Substitution series in a nanobody against a non-specific lipid-transfer protein

Target, non-specific lipid-transfer protein: MFKLINILTILVLLTFSSEIADAAPPCQEVIVSITPCLSFIKGQPDPAPGCCSGAKGLAKQANTKLDRQGICECLKGVLPKIGPYDPKRFPLIAQKCGINTLIPPISATTDCTKV

Starting nanobody (VHH), numbered sequentially along the chain: AVQLQASGGGFVQPGGSLRLSCAASGFTSNTILAGWFRQAPGKEREFVSAIIPAFDSTYYADSVKGRFTISRDNSKNTVYLQMNSLRAEDTATYYCARRLDDSFFNIISSEDYDVWGQGTQVTVSS

Predicted complex (target, then binder):
């Protein structure tokens, strides 16, 4: 009885969690959202208009620590592919786009458990 | 100006394969997004697949996941769509498109692609 219930409960929680609307966005959606920011994080003086729109959308989905960790881990994994960039420009996105969410510098060494 | 030419369509039996090519002429290093759409007679143009070159990140409509693969060859300015396990419902004119603008975009919205190729017909029939 308890073993079968525990197994079913775990399976339901796993499938239900994957369908929860407030879960961290998939990394593929994070990539779409930050793509307009590439020129800024690589050195352009101001974020493109699409950068601020994308960052605001991500901020709305970063309500829990788990959401922020998921976004952080995604960015750590994909940013090495774009070549050189300045990790300190990620906090500047929030500042320049008027986003109230604190965004840490993001590099290969960032500890995403502390976001 | 960037110009796109799609090719590789044809007639194929169900379960067969085709590879579509989309060759670009002109400056392509500012490509934000490259994609494939399709339109069957009497239907709206629909998203098939896309790639974001900066991240080598690929995207697929649910109807084609596991059967179609988008790829690119930067040295030839060409994007490919490998179509395997083809079905009758894949019959359509296939269009390639690119986004060059760094404004906000929705990857599945055809309105967010700036440059379009001519269509290439894919017909899946027994």
């Amino acid at each position: 009885m308890f073993k079968l219930i525990n197994i079913l409960t775990i399976l339901v929680l796993l499938t239900f969690s994957s369908e929860i609307a407030d879960a961290a966005p998939p990394c593929q959606e994070v990539i779409v959202s930050i793509t307009p920011c590439l020129s800024f994080i690589k050195g352009q003086p101001d974020p493109a208009p699409g950068c601020c729109s994308g960052a605001k959308g991500l901020a709305k989905q970063a309500n829990t620590k788990l959401d922020r960790q998921g976004i952080c881990e995604c960015l750590k994994g994909v940013l090495p592919k774009i070549g050189p960039y300045d990790p300190k420009r990620f906090p500047l996105i929030a500042q320049k786009c008027g986003i109230n969410t604190l965004i840490p510098p993001i590099s290969a060494t960032t500890d995403c458990t502390k976001v | 100006a960037v110009q796109l030419q799609a090719s590789g369509g044809g007639f194929v039996q169900p379960g067969g394969s085709l590879r579509l090519s989309c060759a670009a002429s002109g400056f392509t290093s500012n490509t934000i997004l490259a994609g494939w759409f399709r339109q069957a007679p009497g239907k709206e143009r629909e998203f098939v697949s896309a790639i974001i070159p900066a991240f080598d990140s690929t995207y697929y409509a649910d109807s084609v996941k596991g059967r179609f693969t988008i790829s690119r060859d930067n040295s030839k300015n060409t994007v490919y769509l490998q179509m395997n396990s083809l079905r009758a419902e894949d019959t359509a004119t296939y269009y390639c498109a690119r986004r060059l603008d760094d404004s906000f975009f929705n990857i599945i919205s055809s309105e967010d692609y700036d440059v379009w190729g001519q269509g290439t017909q894919v017909t899946v029939s027994s």

All structures and outcomes described here were computed, and each verdict reflects a prediction about the interface rather than a measured affinity.

(1) Thr58→Ser, in CDR2, was computed to be unfavorable relative to the starting design, which remained the baseline. Thr58 had formed a hydrogen bond through its backbone to target Gln28, whereas the mutant could not be placed reliably on the target. Serine offers the same backbone groups and lacks only a methyl, so that contact did not explain the result.

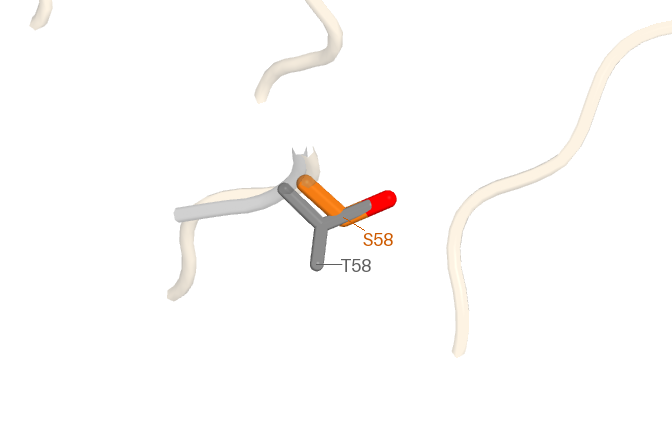
Thr58→Ser, with no target residue near enough to draw; close-ups show the old side chain in gray, the new one in orange and any target residues in blue. Only one of the repeated predictions is pictured each time, with dashes for its possible hydrogen bonds; the text follows the consensus of the predictions, so the two can differ.

(2) Ile107→Pro, in CDR3, gave stronger predicted binding and was carried forward. Isoleucine had only grazed target Val32, but proline rested against this helical residue, which binder Ile52, Tyr59 and Phe105 also contacted. The ring probably completed a nonpolar cluster around the valine, and its restricted backbone may also have steadied the loop.

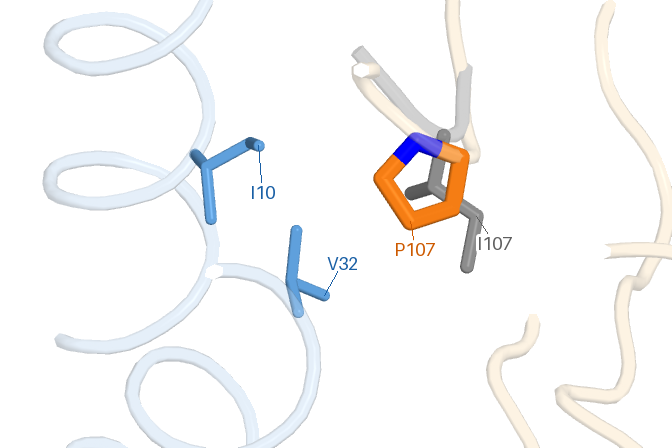
Ile107→Pro with target Ile10 and Val32, the previous binder superimposed on the new pose.

(3) Asn30→Gly, in CDR1, left predicted binding essentially unchanged, and the baseline was kept. Neither residue made a persistent contact with the target, consistent with a side chain that contributed little to the interface.

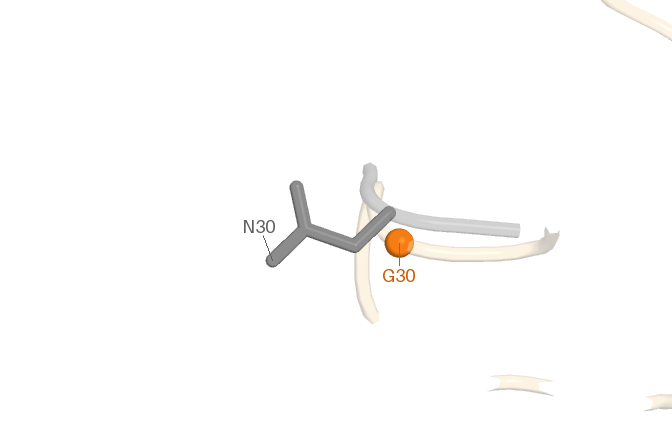
Asn30→Gly, with no target residue within drawing distance.

(4) Ser57→Trp, in CDR2, was expected to hurt binding and was not retained. Serine had lain against target Ile31. Tryptophan kept that contact and also reached target Cys27, Gln28 and Val78, but the hydrogen bond from the backbone of binder Thr58 to target Gln28 disappeared. The bulky indole may have displaced the neighboring backbone, at a cost that its wider contact surface did not repay.

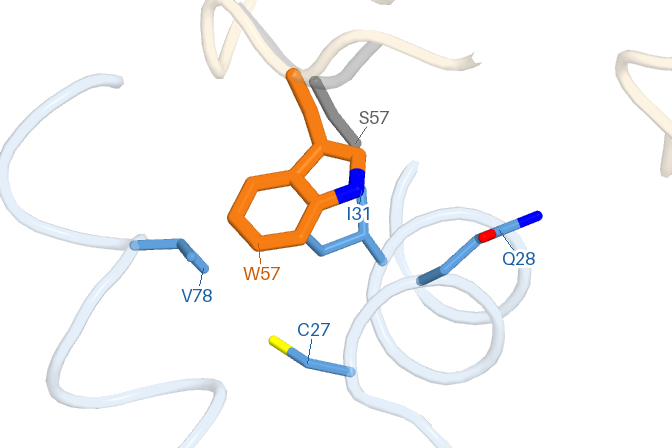
Ser57→Trp with target Cys27, Gln28, Ile31 and Val78.

(5) With Phe55→Tyr, in CDR2, predicted binding was much weaker, so phenylalanine stayed. In the baseline its ring sat among target Ile31, Ile34, Thr35, Leu38, Val78 and Ile82, a largely hydrophobic patch formed by helices. No dependable binding geometry emerged for the mutant. A likely reason is that the added hydroxyl would have to shed water and enter nonpolar surroundings without a suitable hydrogen-bond partner.

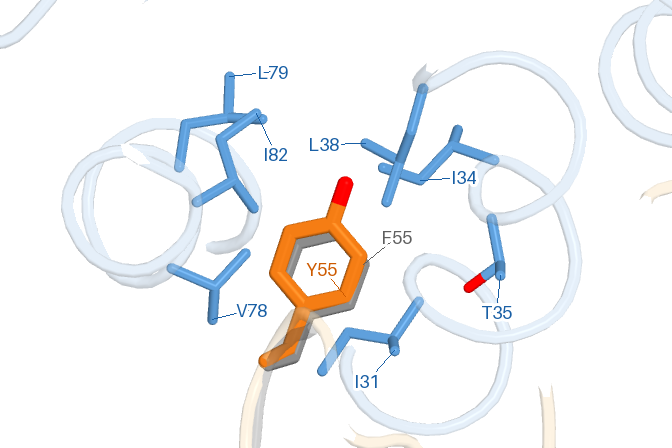
Phe55→Tyr, superimposed on the baseline pose, with target Ile31, Ile34, Thr35, Leu38, Val78, Leu79 and Ile82.

(6) Phe55→Trp was computed to be strongly unfavorable, and the baseline stood. Phenylalanine had bridged the target segment from Ile31 to Leu38 and the one bearing Val78 and Ile82, while the placement of the tryptophan mutant was uncertain. Taken with the tyrosine result, this suggested that an aromatic ring was not sufficient, and that the patch had little tolerance for extra bulk or a polar group.

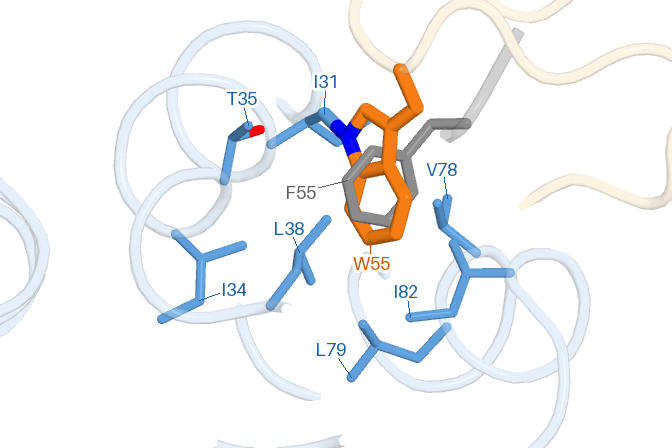
Phe55→Trp with target Ile31, Ile34, Thr35, Leu38, Val78, Leu79 and Ile82.

(7) Thr58→Ala, in CDR2, was expected to help binding and joined Pro107 in the baseline. The backbone hydrogen bond to target Gln28 was present before and after, so the contacts did not account for the gain. Because serine had been unfavorable here, smaller size alone could not be the reason. Removing the hydroxyl may have favored a local conformation suited to that bond.

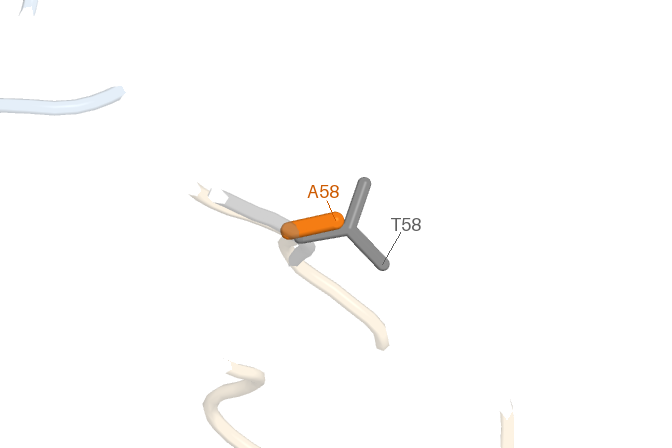
Thr58→Ala, with no target residue close enough to be shown.

(8) Asn106→Tyr, in CDR3, made predicted binding far weaker and was set aside. In the baseline model, the asparagine lay against target Asn6, near the amino terminus, and formed a hydrogen bond to its backbone. The mutant yielded no trustworthy arrangement of the two proteins. A large aromatic ring plausibly could not reproduce the short-range bond of the compact amide, although an effect on loop shape was also possible.

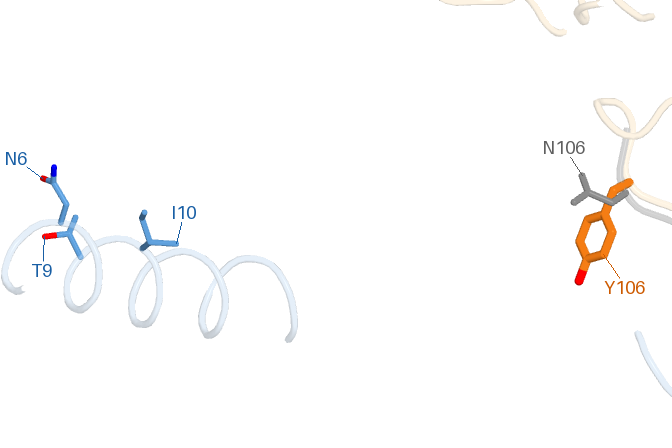
Asn106→Tyr with target Asn6, Thr9 and Ile10.

(9) Arg99→Gln, in CDR3, was computed to be highly unfavorable and was not adopted. Arginine had been close to the like charge of target Lys3, yet with neutral glutamine the complex could no longer be modelled with confidence. Relief of repulsion would have pointed to the opposite outcome. The positive charge or long side chain may instead have mattered within the nanobody, perhaps by supporting CDR3.

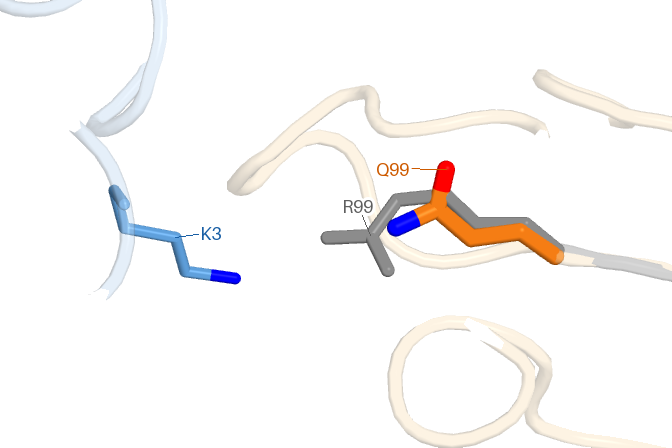
Arg99→Gln, superimposed on the baseline pose, with target Lys3.

(10) Ser57→Thr, in CDR2, weakened predicted binding, leaving the baseline as it was. Both residues contacted target Ile31, and no change in contacts accounted for the difference. Since threonine and tryptophan both fared worse than serine, the position appeared to prefer a small, unbranched side chain.

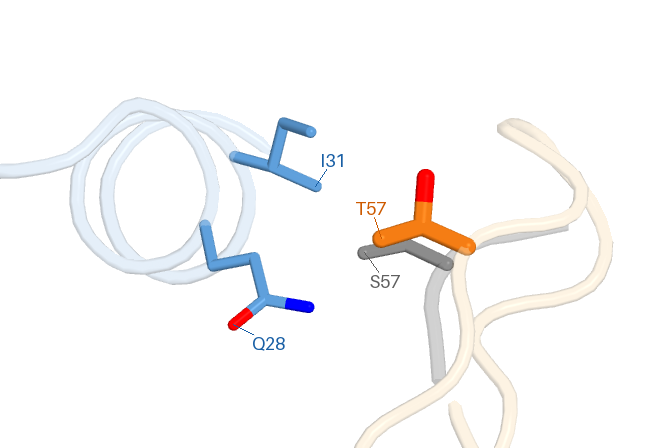
Ser57→Thr with target Gln28 and Ile31.

(11) Phe55→Val, in CDR2, was expected to hurt binding severely and was discarded. The baseline phenylalanine contacted target Ile31, Thr35, Leu38, Val78 and Ile82, whereas the mutant had no well-defined position on the target. Valine is hydrophobic but was probably too short to span this patch. With smaller, larger and more polar replacements all strongly disfavored, the site seemed to require both the shape and the nonpolar character of the phenyl ring.

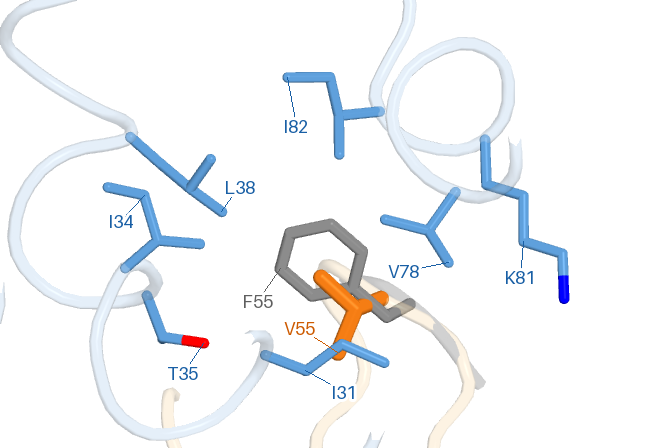
Phe55→Val, superimposed on the baseline pose, with target Ile31, Ile34, Thr35, Leu38, Val78, Lys81 and Ile82.

(12) Arg99→Lys, in CDR3, was computed to be favorable and entered the baseline alongside Ala58 and Pro107. Unlike arginine, lysine made no sustained approach to target Lys3 or any other target residue. Elsewhere in the loop, binder Asp102 gained a contact with target Pro36. One reading that also fits the glutamine mutant is that lysine eased the repulsion while preserving a positive charge useful to the nanobody itself.

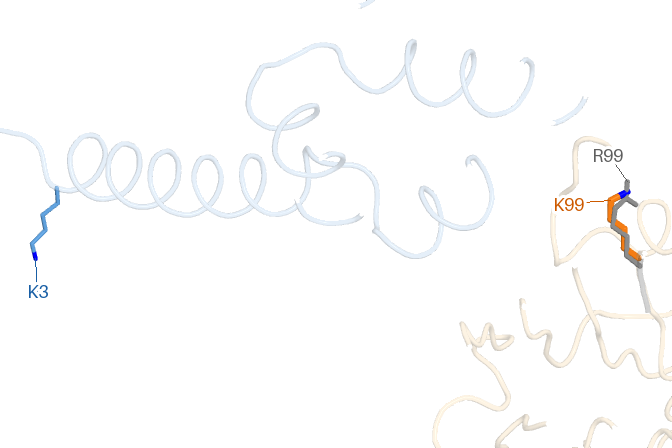
Arg99→Lys with target Lys3.

(13) Phe104→Tyr and Ile108→Arg, introduced together in CDR3, strengthened predicted binding, and both were carried forward. Tyrosine lay against target Ser53 and Gly54 as phenylalanine had, on a stretch of helix whose small residues leave room for a flat ring. Neither residue at binder position 108 engaged the target consistently. Binder Asp102 gained a hydrogen bond to target Ser39 and lost one between its own backbone and that of target Gly50. This exchange suggested a small shift of the loop, but the benefit could not be assigned to either substitution alone.

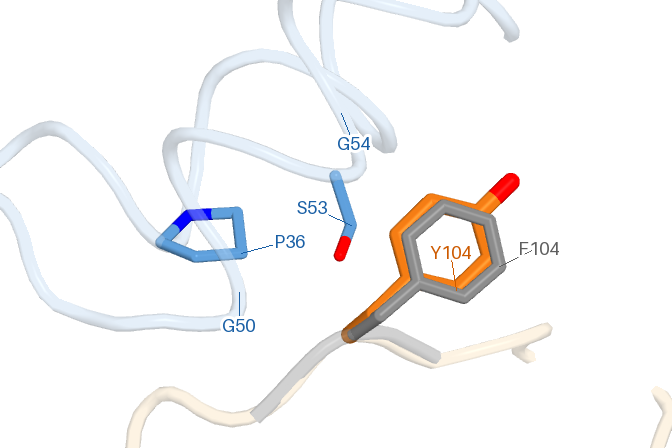
Phe104→Tyr with target Pro36, Gly50, Ser53 and Gly54.

(14) Tyr104→Pro, in CDR3, was computed to be roughly neutral, and tyrosine remained in the baseline. Contacts with target Ser53 and Gly54 gave way to one with target Gly50. An aromatic ring thus appeared dispensable here, perhaps because the new contact or a stiffer loop offset its loss.

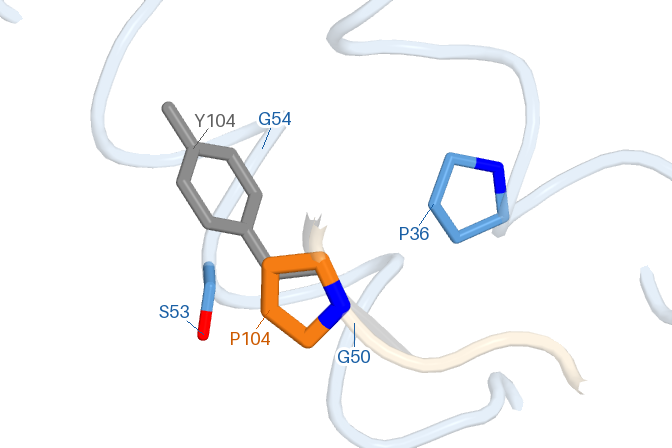
Tyr104→Pro with target Pro36, Gly50, Ser53 and Gly54.

(15) For Ser103→Leu, in CDR3, predicted binding was weaker, and serine was kept. Both residues only brushed target Pro36 and Gly50, so the contacts offered no clear explanation. Leucine may have added hydrophobic surface without burying it, or altered the preferred conformation of the loop.

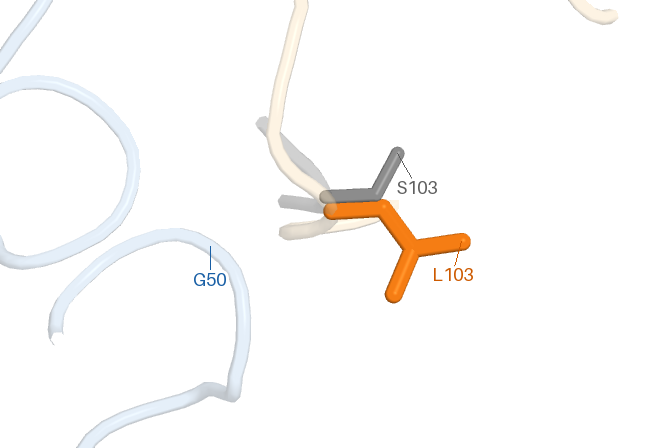
Ser103→Leu with target Gly50.

The best design overall was mutant 13, which carried Thr58→Ala, Arg99→Lys, Phe104→Tyr, Ile107→Pro and Ile108→Arg. Its predicted binding was much stronger than that of the starting design, and its interface was modelled with confidence.

Final sequence: AVQLQASGGGFVQPGGSLRLSCAASGFTSNTILAGWFRQAPGKEREFVSAIIPAFDSAYYADSVKGRFTISRDNSKNTVYLQMNSLRAEDTATYYCARKLDDSYFNPRSSEDYDVWGQGTQVTVSS

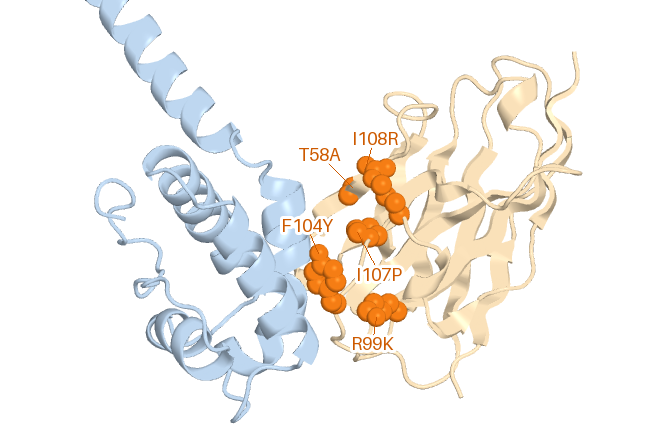
The whole final complex, with the target in pale blue, the binder in pale orange and the side chains that differ from the start as orange spheres.

Overall, the predictions favored a binder that covered the target's nonpolar helical surface with closely fitting side chains from CDR2 and CDR3. Binder position 55 called for phenylalanine, set among target Ile31, Ile34, Thr35, Leu38, Val78 and Ile82. A neighboring cluster surrounded target Val32 with binder Ile52, Tyr59, Phe105 and Pro107, and Phe105 extended to target Thr35 and Pro36. Within that cluster only position 107 was varied, and proline was preferred to isoleucine.

Polar contacts bordered this core in the final model. The backbone of binder Ala58 bonded to target Gln28, binder Tyr59 to the backbone of the same glutamine, and binder Asp102 to target Ser39. The predictions favored small residues beside these bonds, namely serine at binder positions 57 and 103 and alanine at 58. Lysine was the preferred residue at 99 despite its lack of a lasting target contact, while 104 accepted tyrosine or proline about equally.

The changes most strongly disfavored in the predictions were tyrosine, tryptophan or valine at binder position 55, neutral glutamine at 99, and tyrosine in place of Asn106, even though that asparagine was not among the final interface contacts. Added bulk at 57 or 103 and serine at 58 were also expected to hurt. For this target, the computed preference was for a snug nonpolar fit that left the hydrogen bonds to its Gln28 intact.